Biochemist: The target is cysteine desulfurase, possibly just one domain of it: MAFITEKHLEGSKYVYQLAPTVKKFTLKDTTFIQTKIGNFEFKRLLEEVPNSNEGFLLKIIVNPYLSGFKLSVTDKSGLRNVDIFKNASEMIQNKFYFQMDALVDRGVFTKSEI

The starting binder is a nanobody, numbered sequentially along its chain: QVQLQESGGGSVQAGGSLTLSCAASGYTDSINYMGWFRQAPGKENEGVAAISVSSGSTTYADSVKGRFTISRDNAKDTVYLRMNSLKPEDTAIYYCASTDSLDHSINLYDYWGQGTQVTVSS

Structure prediction before any mutation:
């Protein structure tokens, strides 16, 4: 998966872009962790019920130059991509929006309507 | 850069066994996870197994638990996939992959091998 400048999950409400003002400090303050090669990684579990088989992992990676990102959702194992706008409940979709809105509010992303 | 080379694929009857190997070369100090992935005709690529380079922790897809084992030779930057009790639905191209990510999620693998075919006939 290549680094991209904008992401729209098909069936979802928004297109997300890295905020043009994002800084490394912003990423660290919002719980991104820096890898050995300088990427910044963010992980959140999206689940309705703790320890259920229905949980999903939201993963976001920002490159060291803050010029692109990767965004994906998988099952809890991380081994299989999942389309949560086809294959997950509205509650899971709303938890995705909640996580992304928190990042938008903190200056990591901007969002625009489709 | 990291280069990955798979070997050990082939044809086997149902119930049989195969072992795949994957040798990593290049800048291997950056590798945090190595994994095996597969793609059957007309299906999406899916993870089969992953192993942490540092801890040796393993993760398996539910469809292969108890039948497949991922292991790593710490001295050689080589991972193996021992596949027992093979079924026709295990037929796929198997890919080795590596990542410097702190996580083994399928979308975080940046380096991929060429793939090796595994065919399981009834």
């Amino acid at each position: 998966m290549a680094f991209i400048t904008e992401k729209h999950l098909e069936g979802s409400k928004y297109v997300y872009q890295l905020a043009p003002t994002v800084k490394k400090f912003t990423l660290k303050d919002t719980t991104f962790i820096q890898t050995k090669i300088g990427n910044f990684e963010f992980k959140r579990l999206l689940e309705e019920v703790p320890n259920s088989n229905e949980g999903f992992l939201l993963k976001i990676i920002v490159n060291p130059y803050l010029s692109g990102f990767k965004l994906s959702v998988t099952d809890k194992s991380g081994l299989r991509n999942v389309d949560i706008f086809k294959n997950a409940s509205e509650m899971i979709q709303n938890k995705f929006y909640f996580q992304m809105d928190a990042l938008v509010d903190r200056g990591v992303f901007t969002k625009s309507e489709i | 850069q990291v280069q990955l080379q798979e070997s050990g694929g082939g044809s086997v009857q149902a119930g049989g066994s195969l072992t795949l190997s994957c040798a990593a070369s290049g800048y291997t100090d950056s590798i945090n996870y190595m994994g095996w992935f597969r793609q059957a005709p007309g299906k999406e690529n899916e993870g089969v197994a992953a192993i942490s380079v540092s801890s040796g922790s393993t993760t398996y897809a539910d469809s292969v638990k108890g039948r497949f084992t991922i292991s790593r030779d710490n001295a050689k930057d080589t991972v193996y996939l021992r596949m027992n009790s093979l079924k026709p639905e295990d037929t796929a191209i198997y890919y080795c992959a590596s990542t410097d990510s702190l996580d083994h999620s399928i979308n975080l693998y940046d380096y991929w091998g060429q793939g090796t075919q595994v065919t399981v006939s009834s």

Structural biologist: All the structures and binding effects here are computed, and none has been measured.

Biochemist: My colleague thinks L102E/L108R binds more poorly than the starting nanobody. Is that true?

Structural biologist: Yes, it is predicted to bind worse. Both leucines are in the binder's CDR3 loop, where Leu102 rests against target Ile33 and Glu41, and Leu108 against target Ile61. The variant has no reliable pose. Charges probably suit these greasy spots badly, though either substitution could be responsible.

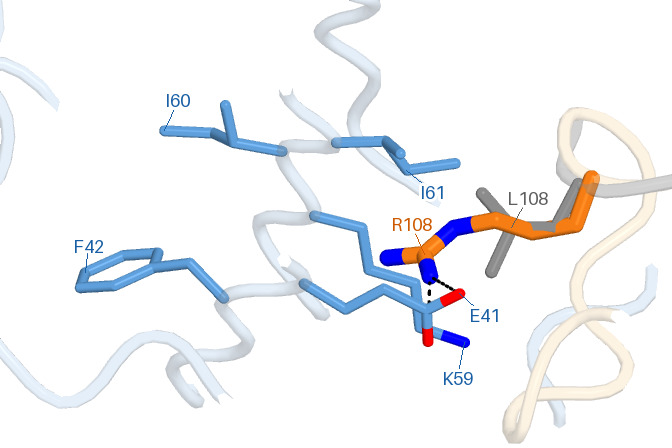
L108R near target Glu41, Lys59 and Ile61, with the old side chain gray, the new one orange and target residues blue. In every panel, a dashed line is a polar contact in that particular model; the text follows the consensus of the predictions, so the two can differ.

Biochemist: Would S101K hurt binding?

Structural biologist: Yes, it's predicted to hurt badly. Ser101 in CDR3 hydrogen-bonds to target Glu41. Lysine might seem a natural partner for that acid, but no convincing complex emerges, perhaps because the long side chain doesn't fit.

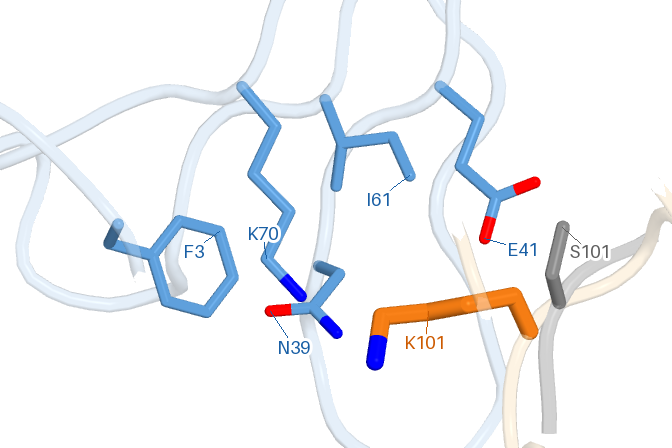
S101K near target Asn39, Glu41 and Ile61.

Biochemist: Is S105D worth synthesizing for tighter binding?

Structural biologist: Likely yes, as predicted binding improves. Ser105 in CDR3 lies against target Lys59 and Gly78. Aspartate adds a salt bridge to Lys59 and a hydrogen bond to target Ser72, which plausibly explains the gain. The backbone of binder His104 now also bonds to Lys59. This becomes the current lead.

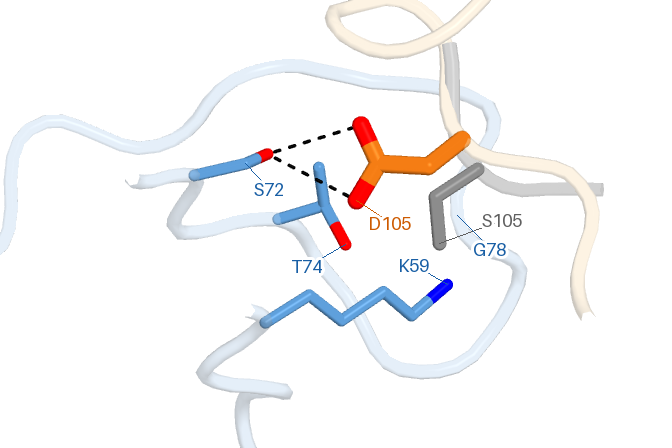
S105D near target Lys59, Ser72 and Gly78.

Biochemist: True or false: D100R/S101L binds less tightly than the current lead.

Structural biologist: True, and by a large predicted margin. In CDR3, Asp100 leans on target Ile37, whereas arginine finds no lasting partner. Leu101 reaches Ile37 but cannot make serine's hydrogen bond to target Glu41. Binder Asp110 also loses its salt bridge to target Lys70, so the disturbance seems to spread along the loop.

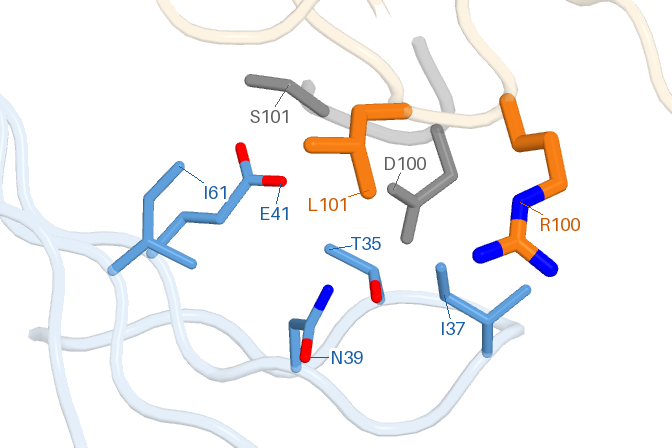
D100R/S101L near target Thr35, Ile37 and Glu41.

Biochemist: Is binding better after I106P/N107G, or not?

Structural biologist: No, it's predicted to be worse. Ile106 in CDR3 makes a backbone hydrogen bond with target Gly78 and touches Leu79. Proline, which has no amide hydrogen, loses both and bonds to target Lys59 instead. Glycine gives up Asn107's hydrogen bonds to target Ser72 and Asn81. Either loss could matter.

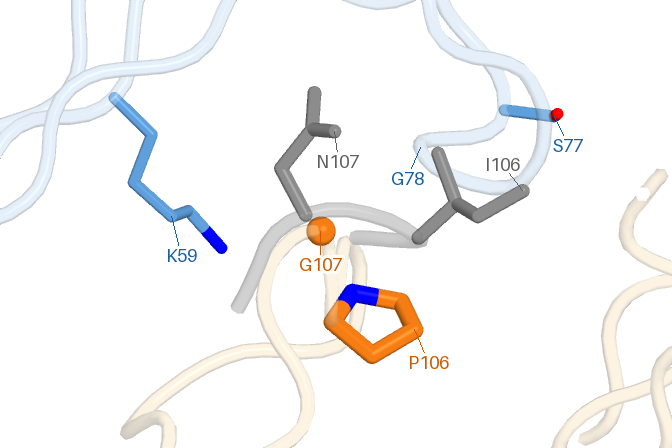
I106P/N107G near target Lys59, Ser77 and Gly78, with the old binder laid onto the new pose.

Biochemist: In short, what is the expected effect of S30F/N107F?

Structural biologist: It's expected to diminish binding greatly. Ser30 in CDR1 only grazes target Ile37, while phenylalanine settles against Lys36 and Ile37. Phe107 meets target Lys59, Ser72 and Thr74 but cannot replace asparagine's hydrogen bonds, and binder Asp105 loses its bond to Ser72. The added contact apparently fails to compensate, though the two substitutions can't be separated.

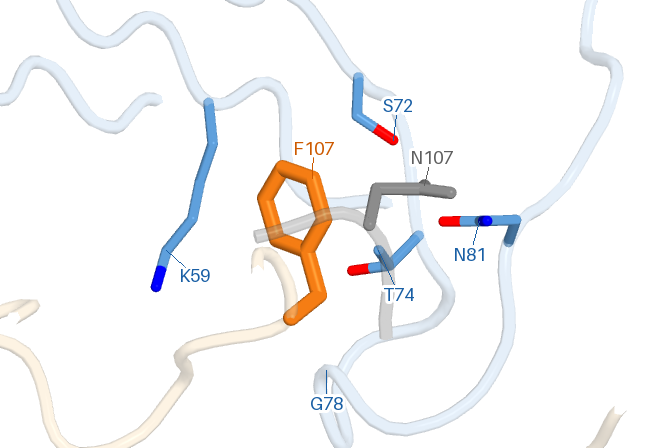
N107F near target Lys59, Ser72, Thr74 and Asn81, with the old binder laid onto the new pose.

Biochemist: Is my colleague right that H104S/N107T binds more poorly than the current lead?

Structural biologist: Yes, according to the prediction. His104 in CDR3 hydrogen-bonds to target Lys59 and the backbone of Ser77, while serine merely brushes Ser77. Thr107 keeps the bond to target Ser72 but misses Asn81. Both replacements may be too short.

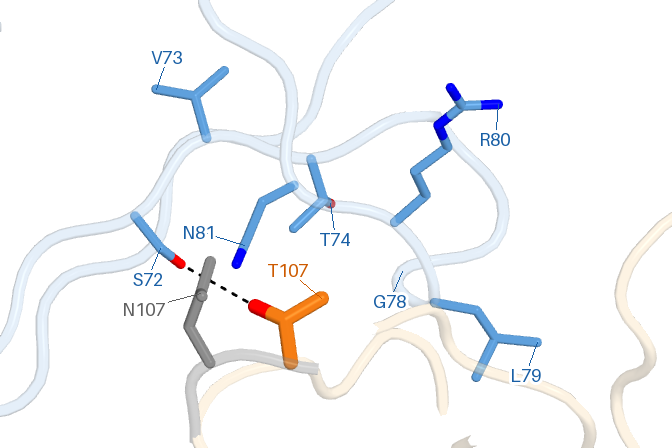
N107T near target Ser72, Thr74 and Asn81.

Biochemist: Would L102D/D105K hurt how the nanobody sticks?

Structural biologist: Yes, it's predicted to hurt severely, and no dependable pose is found. Aspartate removes Leu102's hydrophobic contact with target Ile33 and sits where it could repel Glu41. Lysine puts a positive charge where Asp105 pairs with target Lys59. Both are plausible causes.

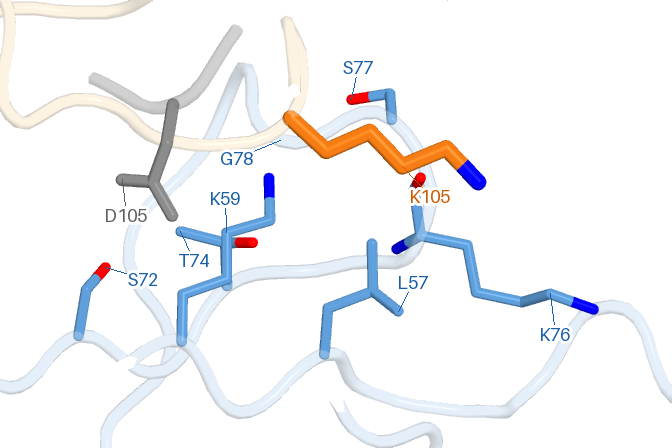
D105K near target Lys59, Ser72 and Thr74, with the variant laid onto the earlier design's pose.

Biochemist: Is S52K worth making?

Structural biologist: Probably not, since predicted binding looks unchanged. Position 52 is in CDR2, and neither serine nor lysine keeps any contact with the target. The current lead stays.

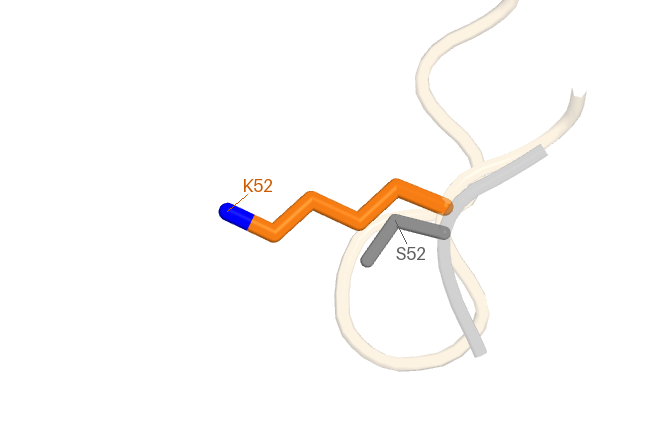
S52K, with no target residue close enough to be drawn.

Biochemist: True or false: D29S binds less tightly than the current lead.

Structural biologist: False; predicted binding is roughly equal. Asp29 in CDR1 only skims target Lys36, as does serine, so that charge appears to contribute little. The substitution isn't kept.

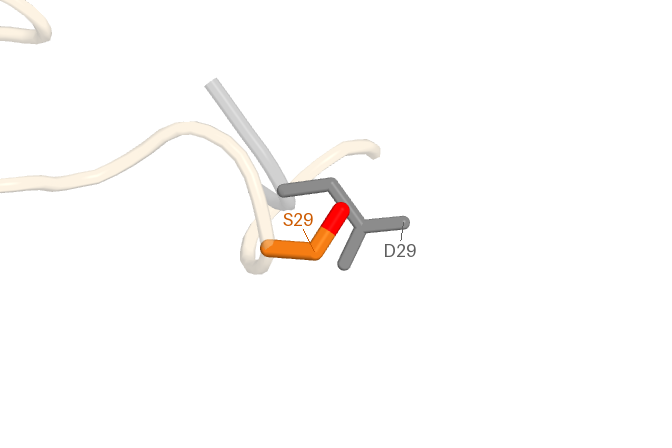
D29S, with no target residue near enough to appear.

Biochemist: Does N107D improve binding, or not?

Structural biologist: No, the prediction is worse. Aspartate has nearly asparagine's shape and still bonds to target Asn81, but the hydrogen bond to Ser72 goes, as does the one from binder His104 to target Lys59. I infer that this spot prefers a neutral amide, which can donate hydrogen bonds as well as accept them.

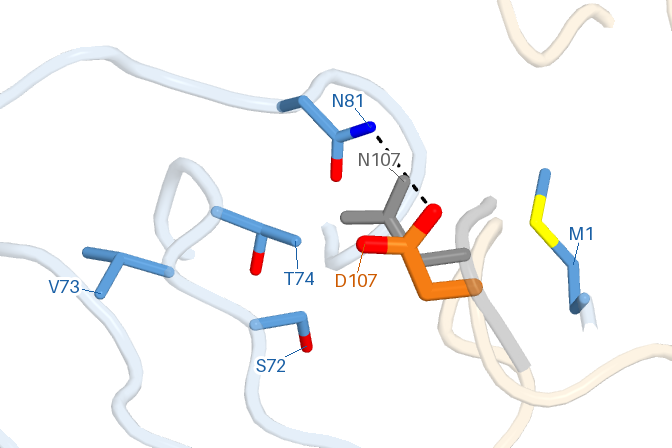
N107D near target Met1, Ser72 and Asn81.

Biochemist: What should I expect from D105K alone?

Structural biologist: Expect much weaker binding. Asp105's salt bridge to target Lys59 and hydrogen bond to Ser72 give way to a complex with no trustworthy pose, probably because one lysine now faces another. This substitution would be enough to account for the L102D/D105K result, so that pair says little about position 102.

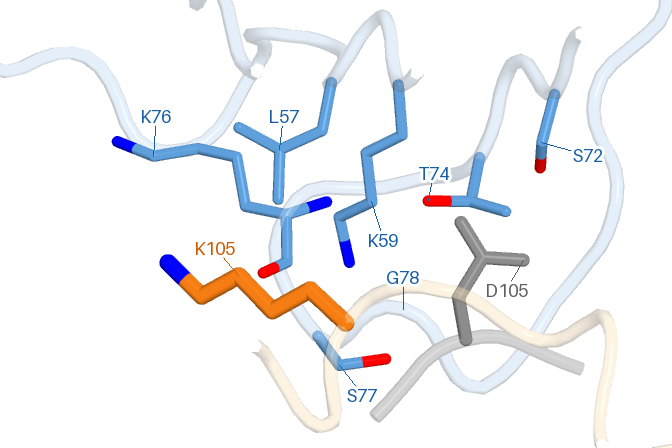
D105K near target Lys59, Ser72 and Gly78, with the variant superposed on the earlier design's pose.

Biochemist: My colleague suspects D103S/L108F binds more poorly than the current lead. Does it?

Structural biologist: No, it's predicted to bind more strongly. In CDR3, serine surrenders Asp103's salt bridges to target Lys43 and Lys59. But where Leu108 touches only target Ile61, phenylalanine also spreads over Lys59, Lys70 and Ser72, and lysine's long carbon chain can make a good surface for a ring. Binder Asn107 also gains a backbone hydrogen bond with target Met1. Both substitutions join S105D in the current lead.

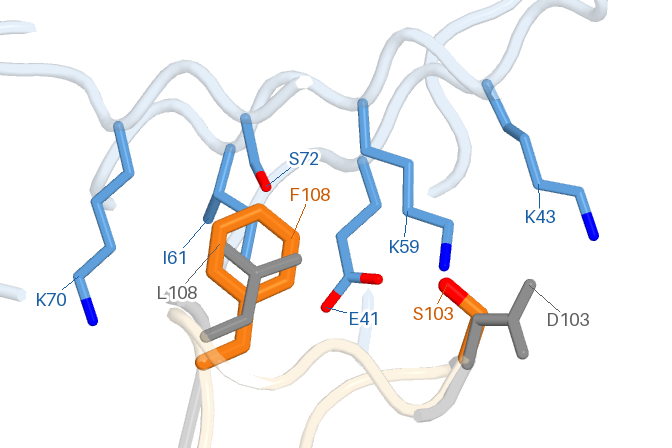
D103S/L108F near target Lys43, Lys59, Ile61, Lys70 and Ser72.

Biochemist: Would L102F hurt?

Structural biologist: Yes, a great deal, the prediction says. Phenylalanine keeps leucine's contacts with target Ile33, Thr35 and Glu41 and adds Gln34, while binder Asn107 loses its backbone bond with target Met1. The contacts don't explain so large a drop, though the bulkier ring may shift the loop.

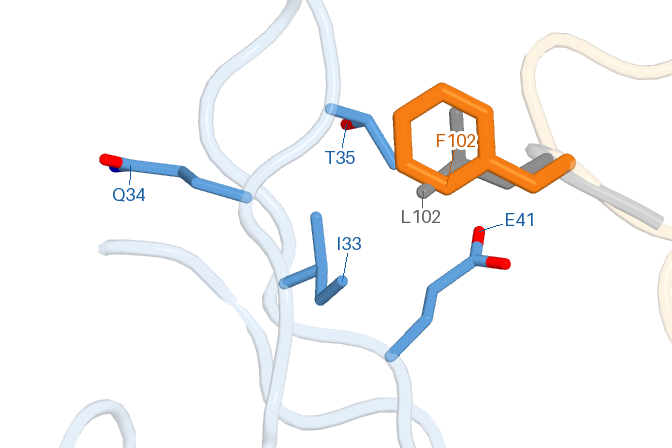
L102F near target Ile33, Gln34, Thr35 and Glu41.

Biochemist: Is D105G worth synthesizing?

Structural biologist: No, it's predicted to bind far worse. Glycine abandons the salt bridge to target Lys59 and the hydrogen bond to Ser72, and it may loosen the loop. New bonds from binder Asp29 to target Lys36 and binder Asp100 to target Thr35 don't compensate. Serine, lysine and glycine all fall short of aspartate here, which points to the value of its carboxylate.

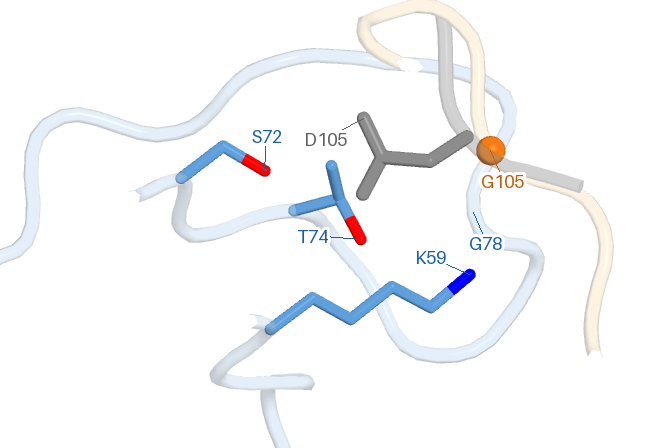
D105G near target Lys59, Ser72 and Gly78.

Biochemist: True or false: S103D binds less tightly than the current lead.

Structural biologist: False; the two are predicted to bind about equally, so serine stays. Restoring aspartate brings back the salt bridges to target Lys43 and Lys59 with no clear benefit, perhaps because they only repay the cost of shedding water. That suggests Phe108 supplies the gain in D103S/L108F.

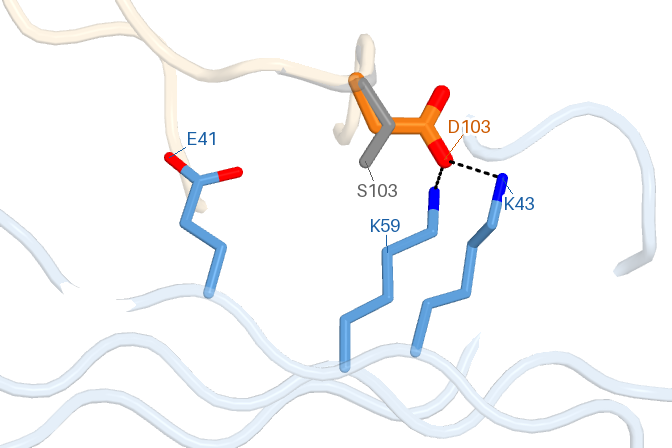
S103D near target Glu41, Lys43 and Lys59.

Biochemist: Is binding better after D100S/N107T?

Structural biologist: No, it's predicted to be much worse. Ser100 still touches target Ile37, and this time Thr107 bonds to both target Ser72 and Asn81. However, its backbone bond with target Met1 is gone, along with binder Asp105's bond to Ser72. These modest changes only partly explain the drop, and neither substitution can be singled out.

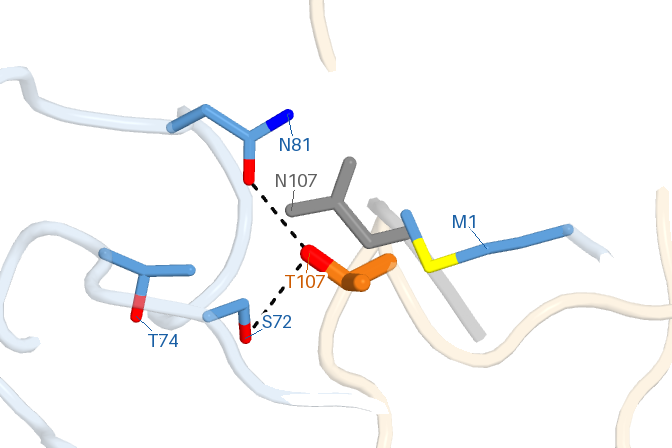
N107T near target Met1, Ser72 and Asn81.

Biochemist: Briefly, what is the expected effect of H104N?

Structural biologist: It's expected to enhance binding, and it enters the current lead. Asparagine keeps histidine's hydrogen bonds to target Lys59 and the backbone of Ser77. The contacts don't reveal the reason for the gain, though a compact amide may fit more comfortably.

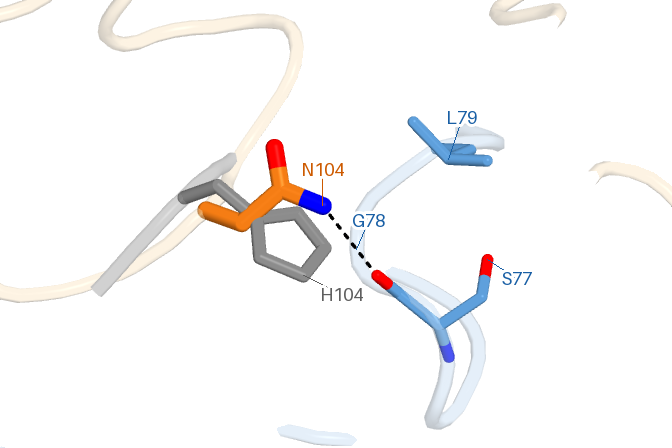
H104N near target Ser77, Gly78 and Leu79.

Biochemist: Which design comes out best overall?

Structural biologist: The one carrying D103S/H104N/S105D/L108F. It has a confidently modelled interface and is predicted to bind far better than the starting nanobody.

Its sequence is: QVQLQESGGGSVQAGGSLTLSCAASGYTDSINYMGWFRQAPGKENEGVAAISVSSGSTTYADSVKGRFTISRDNAKDTVYLRMNSLKPEDTAIYYCASTDSLSNDINFYDYWGQGTQVTVSS

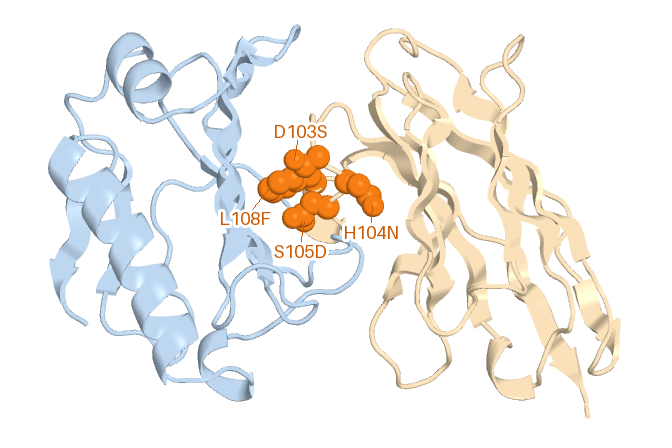
The whole final complex, with the target pale blue, the binder pale orange and the side chains that differ from the start as orange spheres.

Biochemist: What does this target want from a binder?

Structural biologist: The predictions favor an interface carried by CDR3, lying across the target's strands and the loop from Ser77 to Asn81. They favor aspartate at binder position 105 for target Lys59 and Ser72, and phenylalanine at 108 for the patch around target Ile61. Asparagine does best at 104, bonding to target Ser77, and at 107, bonding to target Ser72 and Asn81. Position 102 prefers leucine to the larger phenylalanine beside target Ile33, and 101 seems to suit a small hydrogen-bonding partner for target Glu41.

The best model also retains binder Asp100 against target Ile37, Ile106 along target Gly78 and Leu79, and Asp110 paired with target Lys70. Outside CDR3, binder Gly47 and Thr59 meet target Leu79. None of these is varied on its own. Binder positions 29, 52 and 103 tolerate the substitutions tried.

The predictions argue against lysine at 101 or 105, removing the acid at 105, and replacing Asn107. They also caution against judging by contacts alone, since an extra salt bridge or a larger ring doesn't always improve computed binding.